This site on Campylobacter ADP-heptose--lipooligosaccharide heptosyltransferase II posed a problem of mixed chemistry. Its helices displayed leucine, isoleucine and phenylalanine beside lysine and arginine, so a binder had to cover a greasy surface without stranding positive charges away from water.

Target sequence: MKLFESAARLILRFKSVRKTQLVTQPIQTVCFFSNTALGDTIFNTPVFRVFRQNFPHIRTVALLNPSTAPLFKTDPNIDEILLYDGKKGGFLRALSQLKKIKPDIVFILHSNEPEATPLAVLSGAKYVFKLPNAGSKFSPFHSNAPEPYGDERYVVLNRLEQLKFVGIKSRDTRLNLYLCDEDFARVDEMLKGCGSRKFIGFQMGASTVSRQWFWQRWRELAGIILERTDAVIVLTGSPAERAMTAQLDEELRSAHVIDAAGKFSLREAAALIARLDVLVTPDTGPLHVAAALRTPTIGLFAVASPVNSNPDFDENIHKFIKKPRTCSPCVGKNCKFQECMLQIEAREVWEMLKEMI

Starting minibinder, 85 residues: GDEKIIFLQTMLEGADSMEEKGATKKEYAEIFDVYYNLMEYFGVTEKDFQDFVKTLSDDEYNRLGKYEDIADNKSSRYFRRLLKR

Here is the predicted structure of the unmutated complex.
Amino acid sequence: MKLFESAARLILRFKSVRKTQLVTQPIQTVCFFSNTALGDTIFNTPVFRVFRQNFPHIRTVALLNPSTAPLFKTDPNIDEILLYDGKKGGFLRALSQLKKIKPDIVFILHSNEPEATPLAVLSGAKYVFKLPNAGSKFSPFHSNAPEPYGDERYVVLNRLEQLKFVGIKSRDTRLNLYLCDEDFARVDEMLKGCGSRKFIGFQMGASTVSRQWFWQRWRELAGIILERTDAVIVLTGSPAERAMTAQLDEELRSAHVIDAAGKFSLREAAALIARLDVLVTPDTGPLHVAAALRTPTIGLFAVASPVNSNPDFDENIHKFIKKPRTCSPCVGKNCKFQECMLQIEAREVWEMLKEMI
Amino acid sequence: GDEKIIFLQTMLEGADSMEEKGATKKEYAEIFDVYYNLMEYFGVTEKDFQDFVKTLSDDEYNRLGKYEDIADNKSSRYFRRLLKR
Repeated sequence: MKLFESAARLILRFKSVRKTQLVTQPIQTVCFFSNTALGDTIFNTPVFRVFRQNFPHIRTVALLNPSTAPLFKTDPNIDEILLYDGKKGGFLRALSQLKKIKPDIVFILHSNEPEATPLAVLSGAKYVFKLPNAGSKFSPFHSNAPEPYGDERYVVLNRLEQLKFVGIKSRDTRLNLYLCDEDFARVDEMLKGCGSRKFIGFQMGASTVSRQWFWQRWRELAGIILERTDAVIVLTGSPAERAMTAQLDEELRSAHVIDAAGKFSLREAAALIARLDVLVTPDTGPLHVAAALRTPTIGLFAVASPVNSNPDFDENIHKFIKKPRTCSPCVGKNCKFQECMLQIEAREVWEMLKEMI
Repeated sequence: GDEKIIFLQTMLEGADSMEEKGATKKEYAEIFDVYYNLMEYFGVTEKDFQDFVKTLSDDEYNRLGKYEDIADNKSSRYFRRLLKR
């Protein structure tokens, strides 16, 4: 919001954080701002783990989005979760909570503004580190110098690199999620009675249309699987994706298709993914859930780049198919044409999939 | 509630920092305009401000009054009229 942005920048001119390349002072409390989408939050889990491993006695607070926070409530690397959805309505509450904590360091592990930097600085933190911050109107108020996006690489590396400001150098990009036995109860009830059959997950929905695989491609792949195997296809997805999965389920009319979309809590949906033998998915939150739970994946990439977001660990189980963009310049995230994703044929996904089941 | 009082306390801390940095009369005037606009933006009411004033030590109360007098614009005078115990 222009009014808030201008007001915040004026206020922050008179409220300063310490400038540094390396924190050498004693630190008691850090706060990680990770209050954006699910995938981004999962990309930050190596930061939480690596920090804890290096500083087991420093209190670690995570500012998380209410929509994602349930998945991290059992993370042993986080001592306290604060909730903030990044919007106006929750700003004063988030500020109040952070002022009570008064963290020594805030790491802002996302690109969003204008709320993040003012919240961090006004919390009373001595140091505020943010990525990326080159070209940001708020970069003068961070402890770190302007840092552009670097060369294309697995995005977790960029997040881990922020730990350099506390003297940590790590390339340990392994994603982490921590589920409990009770998270599996309803999932196991749904999947019982399938014997030793393999479970193949279909994540049909994505955060943008440009990343979704075309509906007929999913139907073609399902047809191949049902003809050639006794595997069970499990349709995954949020409640918003139920219309899409229900249509496919109805058209297939097979006892070997389970429509699980919208039937589970966030933790239970992760538990479902952990039970799959392979998940076929575009670049979206479920891919990263699977990576964190060691579930084999076939990632579908055209607009998105697997260099950025396909796991750079366990390469033998995190496979992908990448096709070039078909437009120059690319329309971007608002593209509705799906021509790039159409280049991925159902048969080529099957050829890869059959080697993984 | 408490979150609004903490917000207003944070604004006073900002004004204290301005004094430490030798802010000009113009800068004080600008910051009180900002505080007025942010109260409207966040729905912080006159009652919230008066409740905040009740939490102030004598020293804080006097400092706030001093900053308002230095600024001496419509916004600071508005807050000055609300500044009572």

All structures and outcomes here were computed predictions, untested by experiment. Each variant was built on the current lead, initially the starting design, and all mutations were in the binder.

D2E lengthened binder Asp2, which had no consistent contact with the target. The predicted association seemed to hold, and the lead stayed unchanged. Glu2 reached target Lys100 in a salt bridge, perhaps too exposed to water to add much.

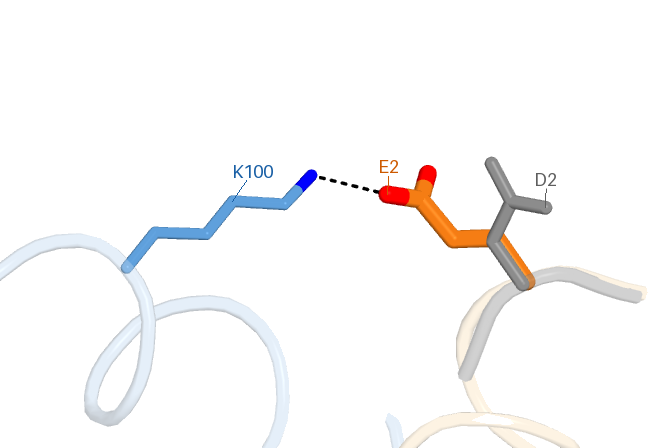
D2E near target Lys100, with the old side chain in gray, the new one in orange and target residues in blue. Each close-up shows one of several predicted models, with close polar atoms joined by dashes; the text follows the consensus of the predictions, so the two can differ.

F42I replaced a ring on the binder's second helix that rested against target Phe4, Phe91 and Leu92. The modelled interaction lost much of its strength, and the variant was dropped. It could not be placed reliably on the target, so its contacts were unknown. A smaller, branched side chain probably could not fill the ring's place in this hydrophobic cluster.

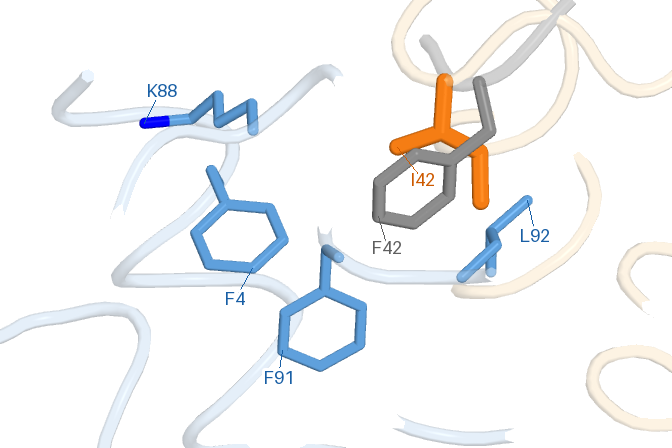
F42I with target Phe4, Lys88, Phe91 and Leu92.

G14T added a side chain in the binder's first helix, where glycine had only grazed target Phe14. It greatly improved predicted binding and became the current lead. Thr14 lightly touched target Ile11, Phe14 and Lys15. Binder Lys21 gained a hydrogen bond to target Ser16, and binder Ile31 traded target Leu10 for Phe14, while binder Thr10 lost its hydrogen bond to target Lys99 and its contact with Leu122. Threonine may have filled a gap, although such light contacts hardly explained so large a gain.

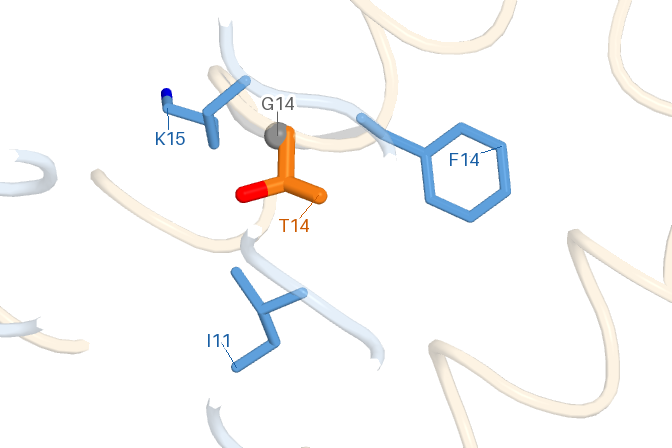
G14T with target Ile11, Phe14 and Lys15.

T10D+E13D+L38W changed binder Thr10 and Glu13, both against target Lys99, and binder Leu38, against target Ala7. Incorporating them was predicted to reduce affinity sharply, so they were discarded. Asp10 formed salt bridges with target Lys15 and Lys99, but the shorter Asp13 lost its own. Trp38 spread over target Phe4, Ala7, Ala8 and Ile11. Crowding by the indole or partial burial of Asp10 may have outweighed the added contacts.

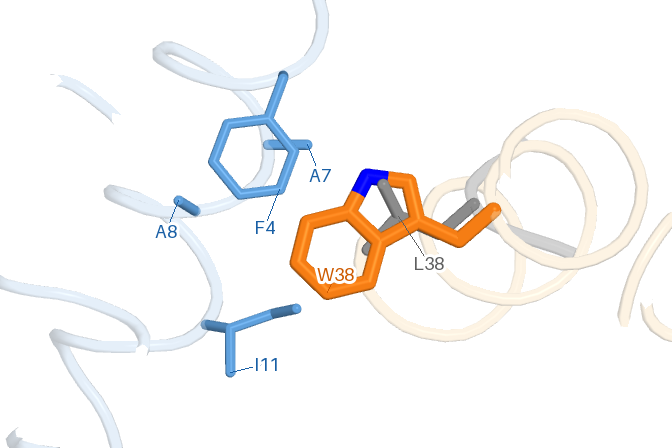
L38W with target Phe4, Ala7, Ala8 and Ile11.

K4W+E27W+V34I altered three binder residues: Lys4 had brushed target Leu92, Glu27 had paired with target Arg13 and touched Phe14, and Val34 had covered target Ala7, Leu10 and Ile11. The predicted advantage went to the current lead by a wide margin. Trp4 and Ile34 kept the same partners, whereas Trp27 lacked the salt bridge and binder Lys21 left target Phe14 and Ser16. Losing these polar links plausibly contributed.

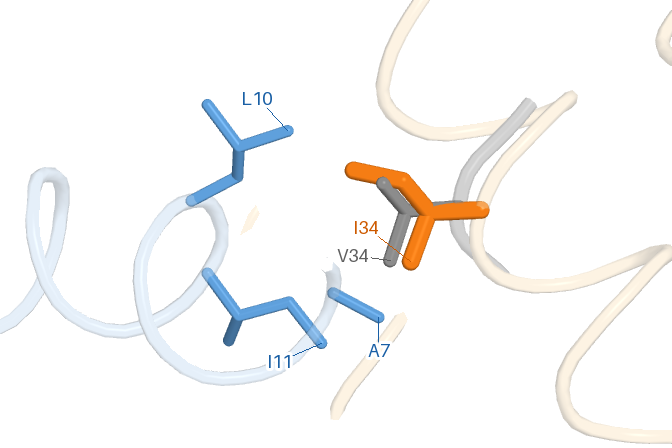
V34I with target Ala7, Leu10 and Ile11.

K4R+K21R+L38S replaced binder Lys4, near target Leu92; binder Lys21, on target Phe14 and Ser16; and binder Leu38, on target Ala7. Following these mutations, the modelled complex showed badly impaired binding, and the lead stood. Arg21 hydrogen-bonded to the backbone of target Arg13, but Arg4 and Ser38 made no lasting contact, and binder Tyr41 lost its backbone hydrogen bond with target Lys88. Serine may have left hydrophobic surface uncovered.

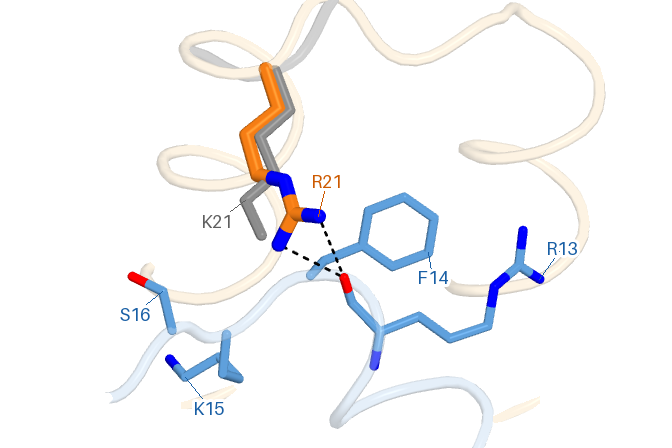
K21R with target Arg13, Phe14, Lys15 and Ser16.

E3Y+F7L+T14R changed binder Glu3, paired with target Arg93; binder Phe7, on target Leu92; and binder Thr14, near target Ile11, Phe14 and Lys15. The predicted association seemed to deteriorate severely, and the variant was set aside. No dependable bound arrangement emerged. A lost charge pair, a lost ring and repulsion from target Lys15 were all possible causes.

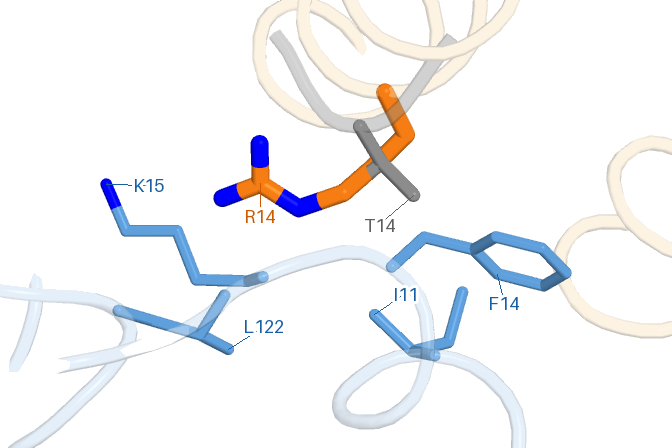
T14R with target Ile11, Phe14, Lys15 and Leu122.

E3N+S17V+E27L neutralized the binder glutamates paired with target Arg93 and Arg13, and replaced a serine that skimmed target Phe14 and Lys15. The computed interaction was far weaker than that of the current lead, which was retained. Asn3 still lay against target Leu92 and Arg93, and Val17 and Leu27 met target Phe14. That packing apparently could not make up for the missing salt bridges.

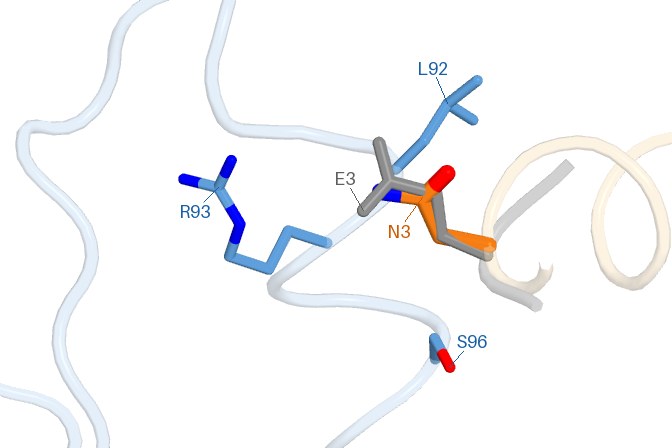
E3N with target Leu92, Arg93 and Ser96.

K21L+I31K+Y41Q replaced binder Lys21, on target Phe14 and Ser16; binder Ile31, on target Ile11 and Phe14; and binder Tyr41, on target Phe4 and Lys88. The combination greatly weakened predicted binding and was dropped. The binder's placement was uncertain. Putting a charge against hydrophobic residues and removing an aromatic ring could each have been costly.

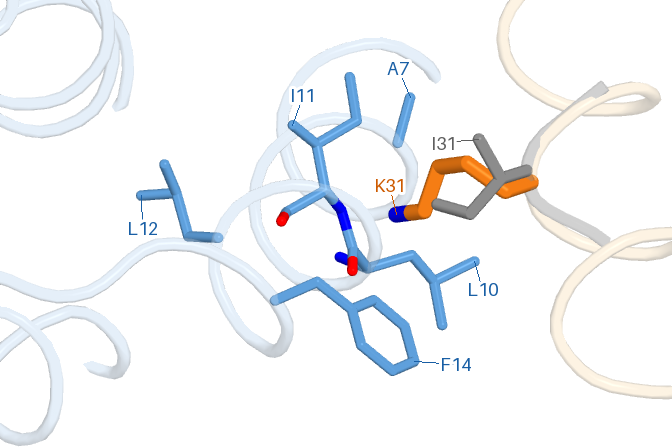
I31K, laid onto the earlier design's pose, with target Ala7, Leu10, Ile11, Leu12 and Phe14.

D2E was tried again, now alongside Thr14, with binder Asp2 still lacking a regular partner. Incorporating it left expected affinity about the same, and it was not kept. The salt bridge to target Lys100 reappeared, again seemingly worth little alone.

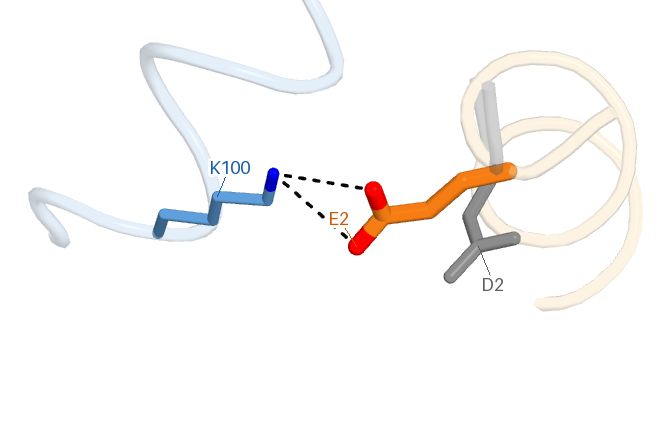
D2E with target Lys100.

I6A trimmed binder Ile6, which lay against target Ser96 and Lys99. The predicted comparison was essentially a tie, so the current lead stayed. Ala6 kept both partners, while binder Lys4, Thr10 and Thr14 settled against target Leu92, Leu122 and Ile11, respectively. Closer packing nearby may have offset the lost bulk.

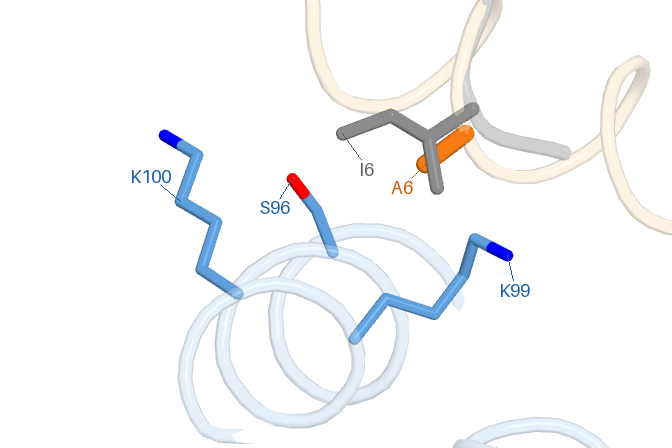
I6A with target Ser96, Lys99 and Lys100.

I6Y+E13M+V34K changed that same isoleucine, the glutamate paired with target Lys99, and the valine over target Ala7, Leu10 and Ile11. Afterwards the complex showed much poorer predicted binding, and the variant was discarded. It had no trustworthy bound position. Burying lysine in a nonpolar patch was a likely penalty, though inseparable from the other mutations.

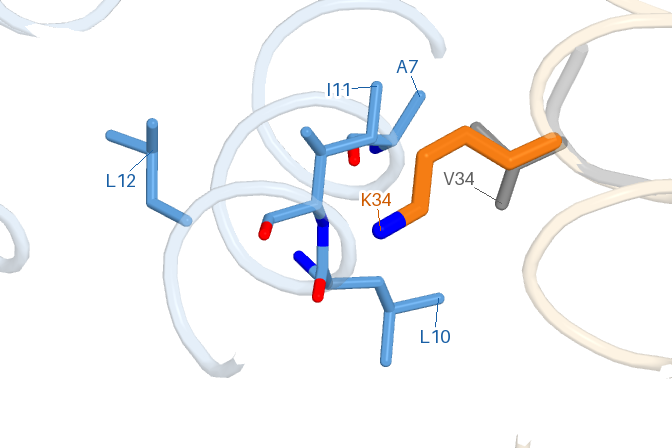
V34K, laid onto the earlier design's pose, with target Ala7, Leu10, Ile11 and Leu12.

T14Y+K21R+I31W enlarged three binder residues that bordered target Phe14. The modelled association seemed to deteriorate greatly, leaving the lead in place. Tyr14 reached target Ile11, Lys15 and Leu122, Arg21 engaged target Arg13 and Phe14, and Trp31 shifted to target Leu10. Binder Tyr35 lost target Ile11, and binder Tyr41 lost its backbone hydrogen bond, suggesting that the added bulk displaced the second helix.

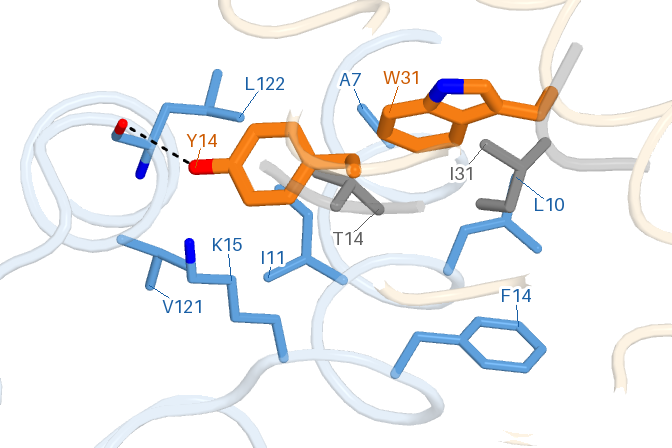
T14Y+I31W with target residues including Leu10, Ile11, Phe14, Lys15 and Leu122.

K21R+E30R+L38Y replaced binder Lys21, on target Phe14 and Ser16; binder Glu30, just reaching target Arg13; and binder Leu38, on target Ala7. The predicted interaction lost a great deal of strength, and the variant was rejected. Arg21 added a hydrogen bond to the target backbone at Arg13, as did Tyr38 at target Phe4 and Ala8. Arg30 met target Leu10, while binder Glu27 lost its salt bridge to target Arg13. The charge reversal may have disrupted that pairing.

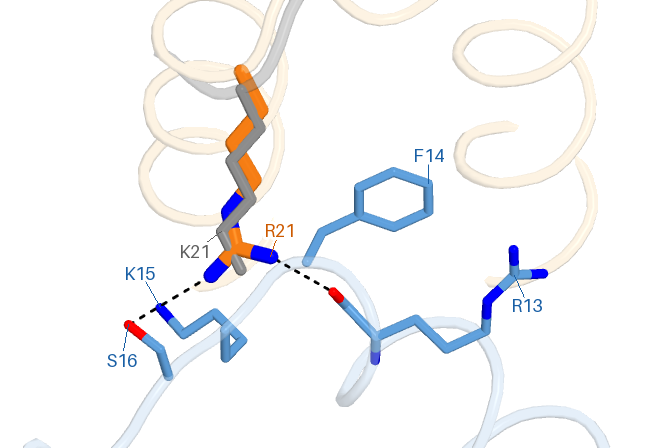
K21R with target Arg13, Phe14, Lys15 and Ser16.

D2E+E3D+K4E reworked the binder's amino end, where Asp2 was unpartnered, Glu3 lay on target Leu92 and paired with Arg93, and Lys4 grazed target Leu92. The predicted advantage went to the variant, which became the current lead. Glu2 paired with target Lys100, Asp3 kept the old contacts and added a hydrogen bond to target Ser96, and Glu4 remained peripheral. Since D2E alone had been neutral, the new bond or the greater negative charge beside this basic patch probably contributed.

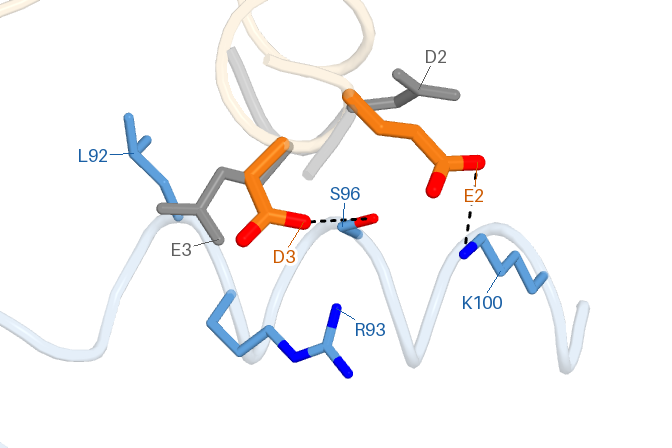
D2E+E3D with target Leu92, Arg93, Ser96 and Lys100.

I6A+V34A+K74E shortened binder Ile6, on target Ser96 and Lys99, and binder Val34, on target Ala7, Leu10 and Ile11, and reversed the charge of a lysine with no stable target contact. Following these mutations, the complex showed improved predicted binding, and the variant took the lead. Both alanines kept their partners except target Leu10, and Glu74 remained uninvolved. Binder Phe7, Thr10 and Asn37 gained target Leu95, Leu122 and Leu3, respectively. Smaller side chains may have let the helices sit closer, but I6A alone had tied, and the effects of V34A and K74E were not separated.

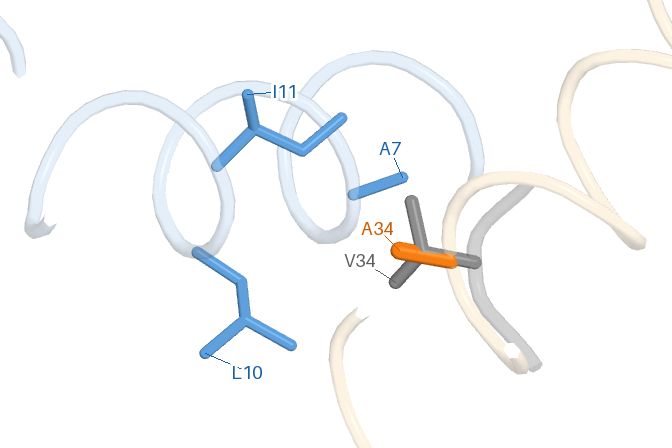
V34A with target Ala7, Leu10 and Ile11.

The best design overall carried D2E+E3D+K4E+I6A+G14T+V34A+K74E and was predicted to bind far better than the start.

Final sequence: GEDEIAFLQTMLETADSMEEKGATKKEYAEIFDAYYNLMEYFGVTEKDFQDFVKTLSDDEYNRLGKYEDIADNESSRYFRRLLKR

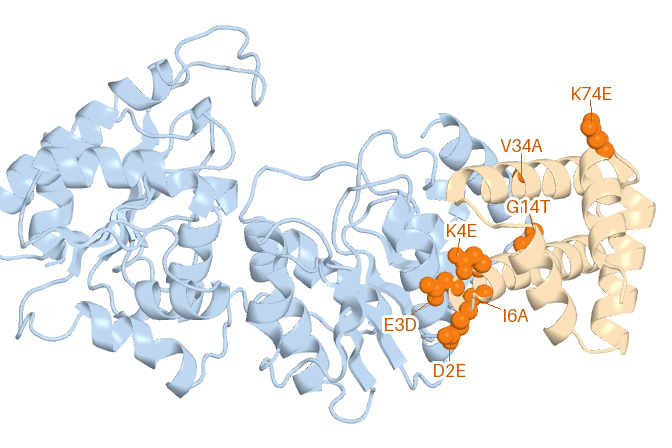
The final complex, with the target in pale blue, the binder in pale orange and side chains that differ from the start as orange spheres.

The predictions favored a hydrophobic center with acidic edges. Binder Phe42 needed its ring against target Phe4, Phe91 and Leu92, at least compared with isoleucine, and threonine served far better than glycine at binder position 14. Single mutations supported both conclusions. Combined mutations and modelled contacts more tentatively favored keeping binder Phe7, Ile31, Leu38 and Tyr41 on the nonpolar surface, with alanine at positions 6 and 34. At the edges, they favored binder acids at positions 2 to 4 near target Arg93 and Lys100, at 13 facing target Lys15 and Lys99, and at 27 facing target Arg13, with binder Lys21 reaching target Ser16. The combinations to avoid removed those salt bridges, put lysine at binder position 31 or 34, put serine at 38, or introduced bulky side chains at 14, 31 or 38, even when they made new contacts.